A phenylalanine on one of the target's helices, with leucine, valine and methionine side chains for company, marked the site we will be looking at. The target was a putative epoxide hydrolase from Erythrobacteraceae, and its partner was a helical minibinder of 64 residues.

The target sequence: MRKPEDVVDAMIAACNARDIESALACFDEDVFYHNVPLEPVTGHAGVRAVLEPFLGAAQEVDWVVHKSVSNGVDCVMNERTDRFLMPKGWAEMPVMGVFEVKDGKISAWRDYFDLAAAKPLLEG

The starting binder: SDSDRWFHYLFTYISLAIMVFQIDKMLDSAGDDDDEDDIQRLRRLRDILEALAGEAREAMKSLR

The two are predicted to dock like this:
Amino acid sequence: MRKPEDVVDAMIAACNARDIESALACFDEDVFYHNVPLEPVTGHAGVRAVLEPFLGAAQEVDWVVHKSVSNGVDCVMNERTDRFLMPKGWAEMPVMGVFEVKDGKISAWRDYFDLAAAKPLLEG
Amino acid sequence: SDSDRWFHYLFTYISLAIMVFQIDKMLDSAGDDDDEDDIQRLRRLRDILEALAGEAREAMKSLR
């Protein structure tokens, strides 16, 4: 049985390689994916609708895991800095992630972060 | 800052992409008993949101 933290690590490695198909392979087909400041999505199509922009928007992706804990069965939590290479340099977002893992696949993923950097342009 | 604006465009793009995804799910589940005027309004809304998502994506790519 693959440990739940190894499944999550494989998914993050796929994202760092900007390999959407390998990332999708880590998820249950009915996965719940929620970037908590936004609306949730479900299924591989939902994950692709969100991950593809995250992975495709930058020249490089470097999601750095600082701490990771697991109950060894079905839950992983990690503290990350998600780094994205823009033309002028790296953009970084501190993130706390919660993952549920069932039958060797991620069945739920919730990321908590501060959306303050995405203020409406028109308020400027 | 360029980083703040980049994340702003990124999350705007993702939010619009999620709306398009949800509308596509509604359209895929539509049957013969659904109101054709509602279906056409959903298709028009989808096209507008997709165009806006495209603008956000292009703005994000052009930031320096």

Everything here was computed rather than measured: the structures were predictions, and a calculation on them settled each outcome.

That phenylalanine was the target's Phe54, and the binder's first helix met it with Leu10, Phe11 and Ile14. Earlier in that helix, Trp6 and Phe7 lay against target strands carrying Phe84 and Ala91. Farther along, the binder's Ile18 and Phe21 covered the target's Val41. Each step made one mutation in the best design so far, which I will call the incumbent, and was judged against it.

## Step 1: S15E

We begin in the first helix with S15E, a large predicted gain. Serine had only grazed the target's Leu38, a loop residue. Glutamate packed against it, and the binder's Phe11 now reached Leu38 too. The longer side chain may have completed the packing around that leucine. This variant became the incumbent.

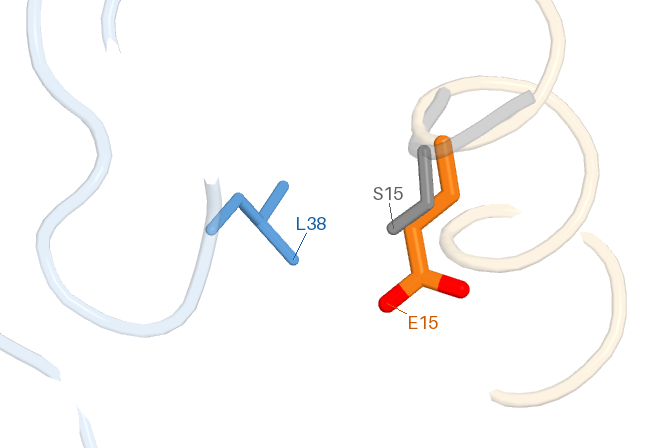
S15E beside target Leu38, with the old side chain in gray, the new one in orange and the target in blue. In every panel, a dashed line is a polar contact in that particular model; the discussion ignores those that don't recur across predictions.

## Step 2: L10P

L10P ranked far worse and was dropped. The binder's Leu10 had rested on the target's Pro53 and Phe54, but with proline the binder could not be placed reliably. Proline lacks the backbone hydrogen donor that a helix needs, so it probably disturbed the main binding helix.

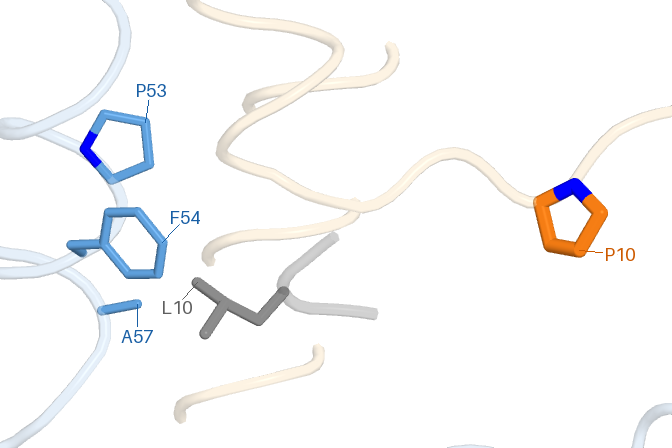
L10P laid onto the earlier design's pose, with target Pro53, Phe54 and Ala57.

## Step 3: F11M

Next door, F11M was strongly disfavored by the calculation. The binder's ring had nestled among the target's Leu38, Phe54, Met93, Phe113 and Leu115, and the variant gave no trustworthy arrangement. Methionine is also hydrophobic, so I suspect this pocket needed the breadth and rigidity of a ring.

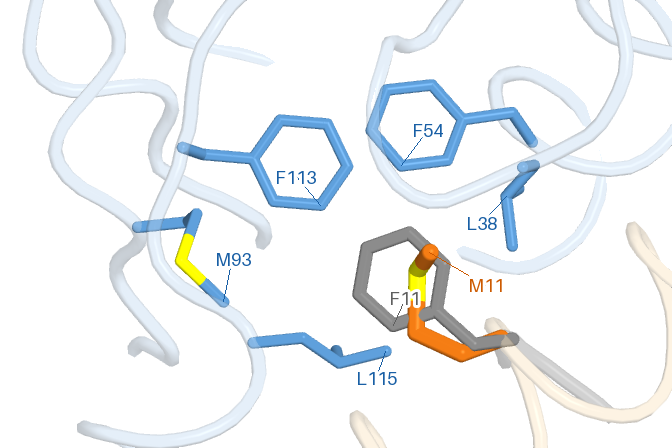
F11M among target Leu38, Phe54, Met93, Phe113 and Leu115.

## Step 4: E15Q

E15Q brought a large predicted loss, and glutamate stayed. Glutamine still lay against the target's Leu38, but the binder's Phe11 lost its contact there. These side chains are nearly the same size, so reach alone could not explain step 1. Charge may have mattered, although no salt bridge from Glu15 appeared.

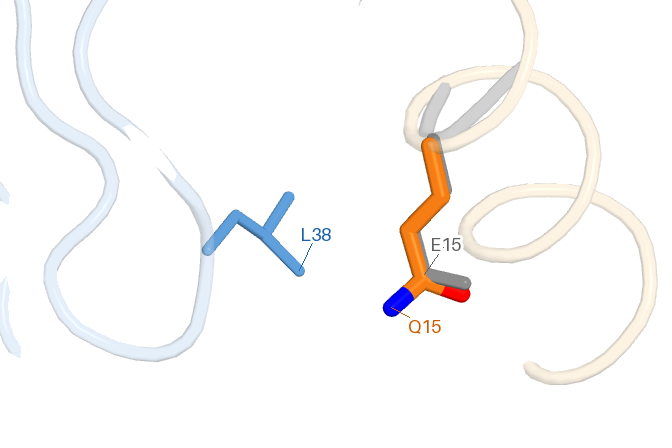
E15Q next to target Leu38.

## Step 5: F21I

Farther along the helix, F21I was predicted to be highly deleterious. The binder's Phe21 had spread over the target's Val41, Ala45, Gly46 and Ala49; with isoleucine, the binding mode became uncertain. Alanine and glycine leave a shallow helical surface, which a flat ring plausibly covered better than a short, branched chain.

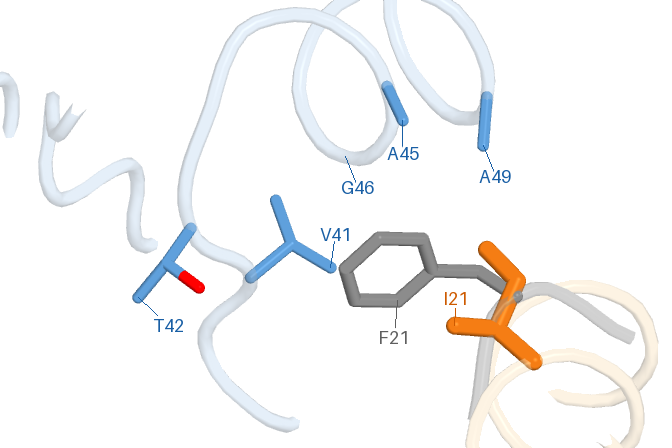
F21I with target Val41, Thr42, Ala45, Gly46 and Ala49.

## Step 6: F7Y

F7Y added just a hydroxyl, and it ranked far worse. The binder's Phe7 had touched the target's Phe84, Ala91, Glu92, Met93 and Ala118. Tyrosine made hydrogen bonds to the backbone of Glu92 and Met93 but gave up Phe84 and Ala118. The binder's Ser3 and Trp6 also lost the target's Ala91 and Ala58, respectively. Perhaps satisfying the hydroxyl shifted the ring, at a cost the new bonds did not repay.

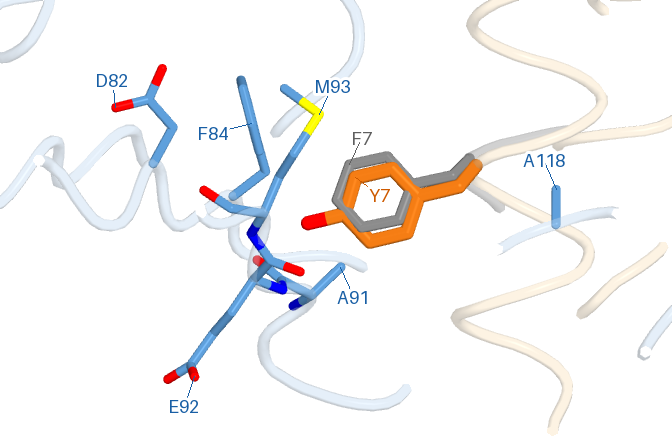
F7Y with target Asp82, Phe84, Ala91, Glu92, Met93 and Ala118.

## Step 7: L10F

L10F was predicted to be very harmful. Where leucine had fitted against the target's Pro53 and Phe54, phenylalanine yielded no convincing complex. It is compatible with a helix, so here the likelier trouble was a ring too bulky for the space. Leucine stayed.

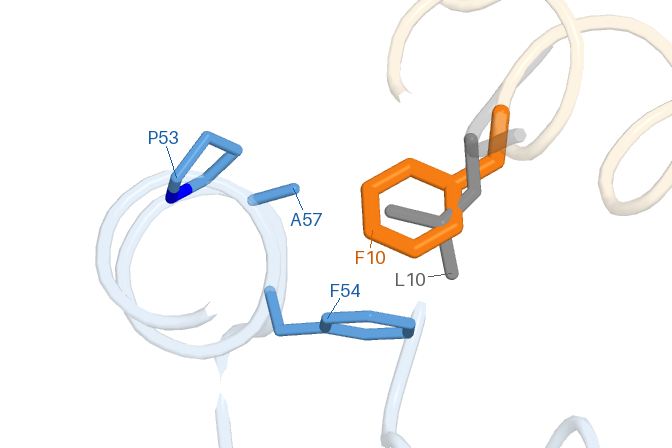
L10F facing target Pro53, Phe54 and Ala57.

## Step 8: F21A

The calculation strongly disfavored F21A. Without the ring that had covered the target's Val41 and the helix around Gly46, the binder had no dependable placement. Alanine suits helices well, which points to lost surface coverage, the same reading I offered for isoleucine.

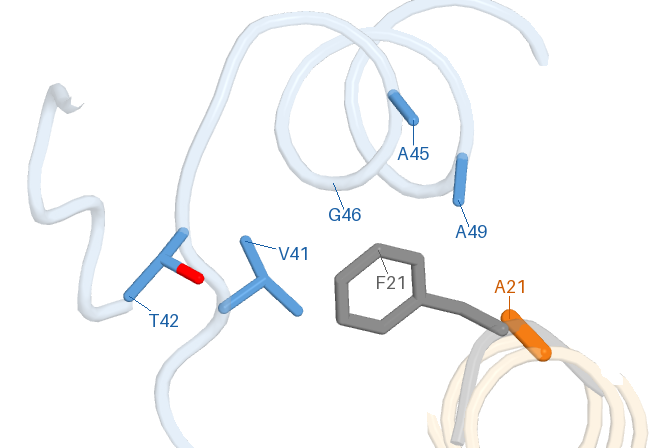
F21A opposite target Val41, Thr42, Ala45, Gly46 and Ala49.

## Step 9: W6F

W6F was predicted to be neutral, so the incumbent kept tryptophan. The smaller ring held on to the target's Ala57, Phe84, Met86 and Ala91 and lost Ala58. Meanwhile, the binder's His8 gained a backbone hydrogen bond with target Ala118, and its Leu10 reached target Ala57. Either aromatic seemed adequate for this patch.

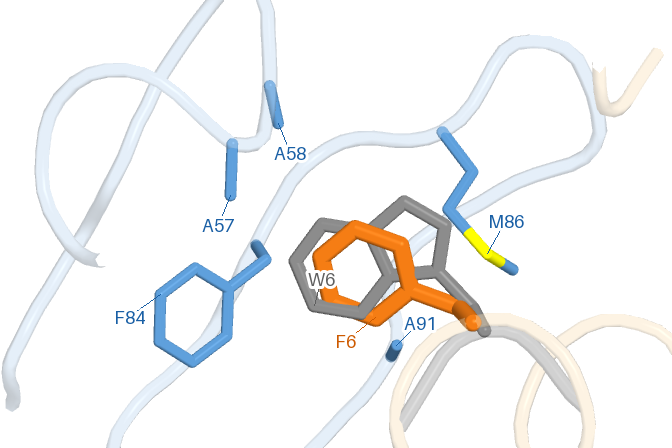
W6F amid target Ala57, Ala58, Phe84, Met86 and Ala91.

## Step 10: F7W

F7W ranked about the same and was not carried forward. Tryptophan retained the target's Phe84, Ala91, Glu92 and Met93, though not Ala118. Notice that the binder's Ser3 and Trp6 lost the same contacts as with tyrosine. That suggests tyrosine's problem lay in its hydroxyl or its departure from Phe84, since a larger ring was tolerated.

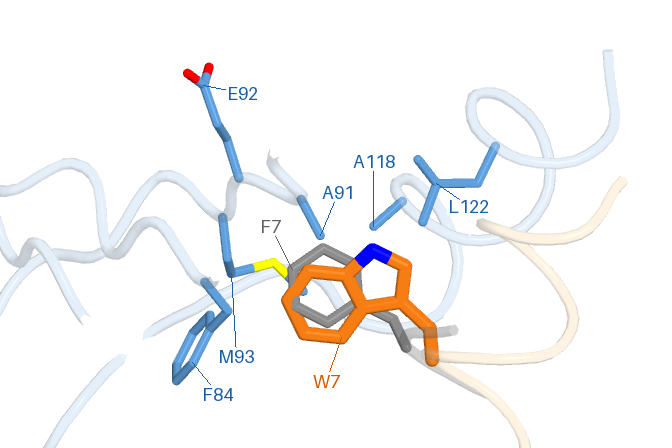
F7W with target Phe84, Ala91, Glu92, Met93, Ala118 and Leu122.

## Step 11: A17S

In the middle of the first helix, A17S was favored by the calculation. Alanine had merely brushed the target's Ala49 and Pro53, whereas serine formed a hydrogen bond to the backbone of Ala49. A small hydroxyl may have suited this close approach between helices. The incumbent now carried S15E/A17S.

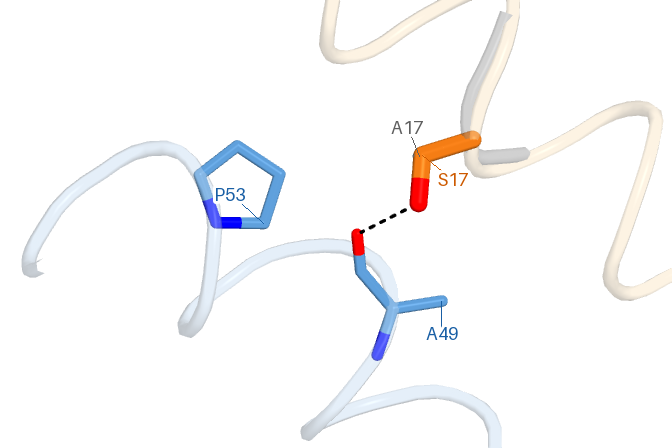
A17S beside target Ala49 and Pro53.

## Step 12: I18W

With I18W came a large predicted loss. The binder's Ile18 had sat among the target's Leu38, Val41 and Val50, and the tryptophan variant could not be positioned with confidence. Most likely, the indole was too large for that aliphatic hollow.

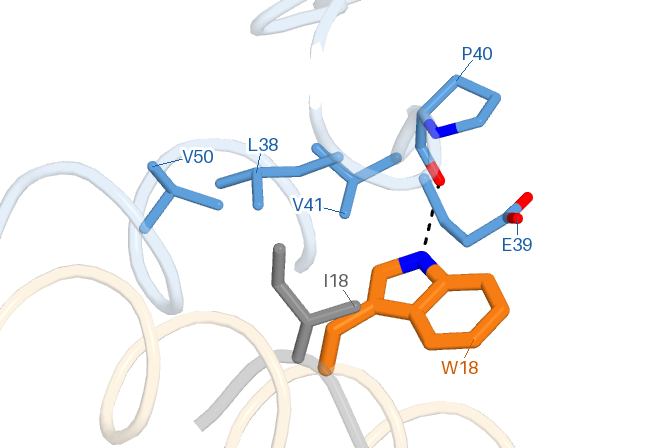
I18W with target Leu38, Glu39, Pro40, Val41 and Val50.

## Step 13: I14V

I14V was predicted to be harmless, but did not displace the incumbent. Valine preserved the contacts with the target's Val50, Pro53 and Phe54 and added Leu38. The binder's Leu10 and Tyr13 also reached target Phe84 and Ala57, respectively. Perhaps the helix settled a little to make up for the missing carbon.

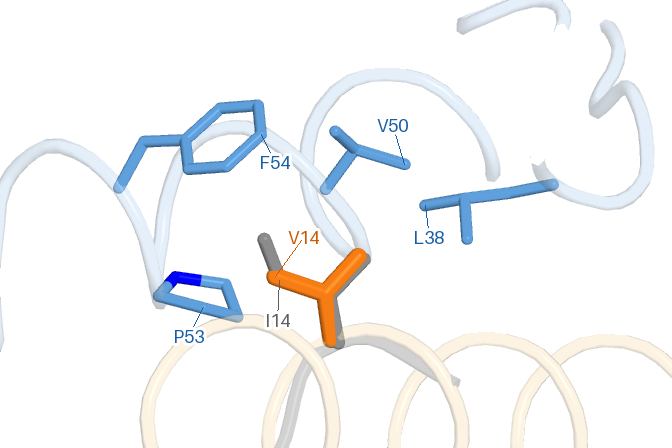
I14V among target Leu38, Val50, Pro53 and Phe54.

## Step 14: Q22H

Q22H left the ranking essentially unchanged, and glutamine stayed. In the incumbent it had only skimmed the target's Glu39; histidine made a hydrogen bond to the backbone of Pro40 in the same loop. The binder's Phe21 also traded target Ala49 for Thr42. Here, a new hydrogen bond brought no net predicted benefit.

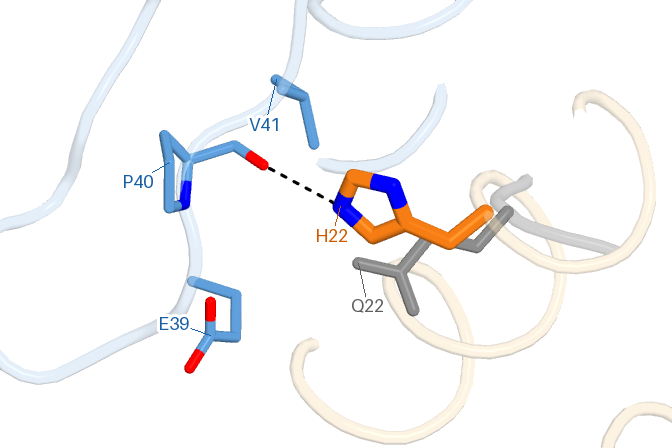
Q22H near target Glu39, Pro40 and Val41.

## Step 15: S3V

Near the start of the helix, S3V was predicted to be neutral and was not kept. Valine maintained serine's contact with the target's Ala91 and added Met86, while the binder's Ile14 slipped away from target Val50. These changes may have cancelled, or this edge may simply have mattered little.

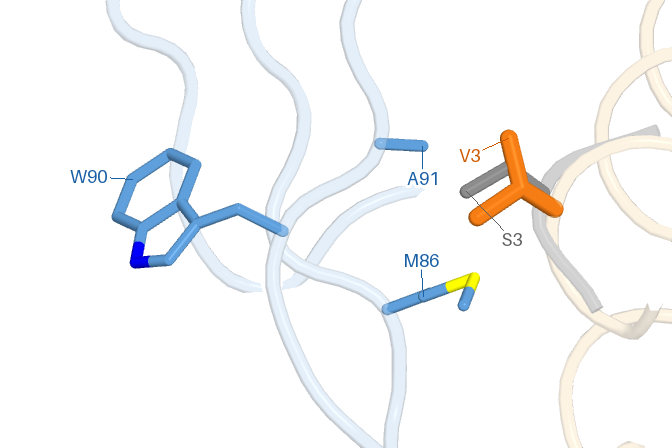
S3V beside target Met86, Trp90 and Ala91.

## Step 16: R64N

R64N, at the binder's C-terminus, ranked level with the incumbent, which stayed. Both residues leaned on the target's Lys88 and hydrogen-bonded to it through their own backbone, which probably explains the indifference. The bond from binder Ser17 to target Ala49 vanished without a penalty, so we should be cautious about crediting it alone for step 11.

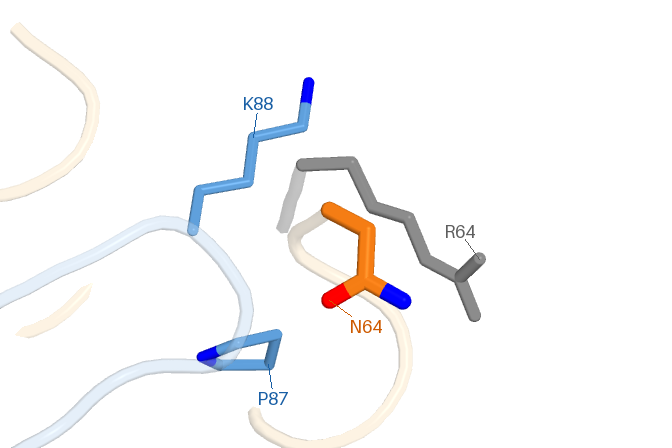
R64N next to target Pro87 and Lys88.

## Step 17: E15S

E15S restored the original serine and ranked far worse. Contact with the target's Leu38 became marginal again, and the binder's Phe11 lost that leucine, although its Ile14 picked it up. The bond from binder Ser17 to target Ala49 also disappeared. Glutamate thus remained important to the prediction with A17S present.

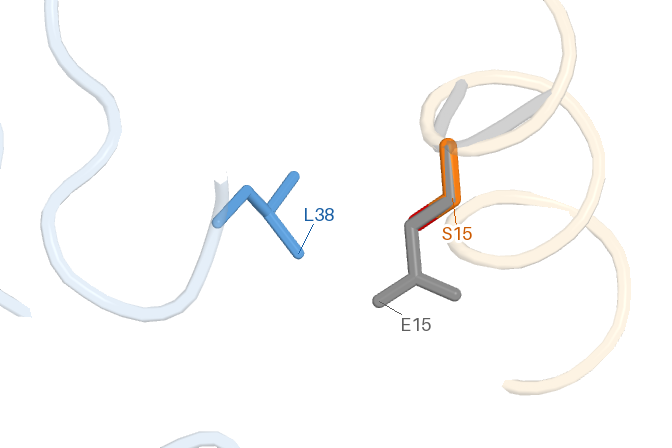
E15S alongside target Leu38.

## Step 18: K25Y

Late in the first helix, K25Y was predicted to be deleterious, and lysine stayed. It had hydrogen-bonded to the target's Thr42, whereas tyrosine found no lasting partner, and binder Ser17 again lost its bond to target Ala49. A flexible chain ending in an amine presumably reached that loop more easily than a rigid ring.

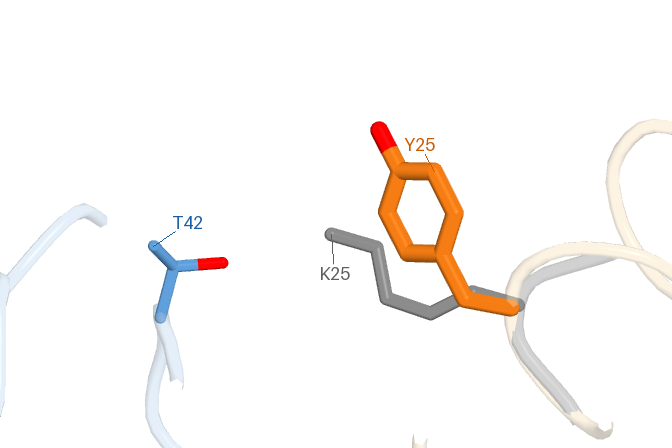
K25Y near target Thr42.

## The resulting design

The best design overall carried S15E/A17S. It ranked far better than the start, and its interface was predicted with confidence.

Its sequence: SDSDRWFHYLFTYIELSIMVFQIDKMLDSAGDDDDEDDIQRLRRLRDILEALAGEAREAMKSLR

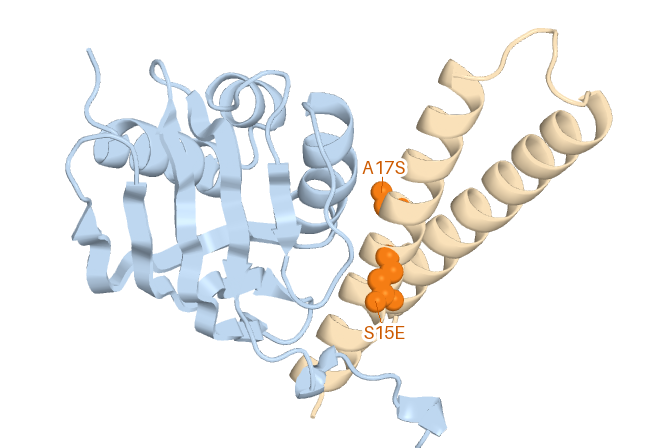
The whole final complex, with the target in pale blue, the binder in pale orange and the S15E/A17S side chains as orange spheres.

So what did this target want from a binder? The predictions favored an intact helix with a closely fitted hydrophobic face: Phe11 in the pocket around target Phe54 and Met93, Phe21 over the shallow surface at target Gly46, and medium aliphatic side chains at binder positions 10, 14 and 18. Binder positions 6 and 7 each accepted phenylalanine or tryptophan.

Around that face, the predictions favored glutamate at position 15 beside target Leu38, serine at 17 by target Ala49, and lysine at 25 toward target Thr42. Binder positions 3, 22 and 64 tolerated the replacements tried. The things to avoid, by these calculations, were proline at 10, bulky rings at 10 or 18, removing the rings at 11 or 21, tyrosine at 7 or 25, and serine or glutamine at 15.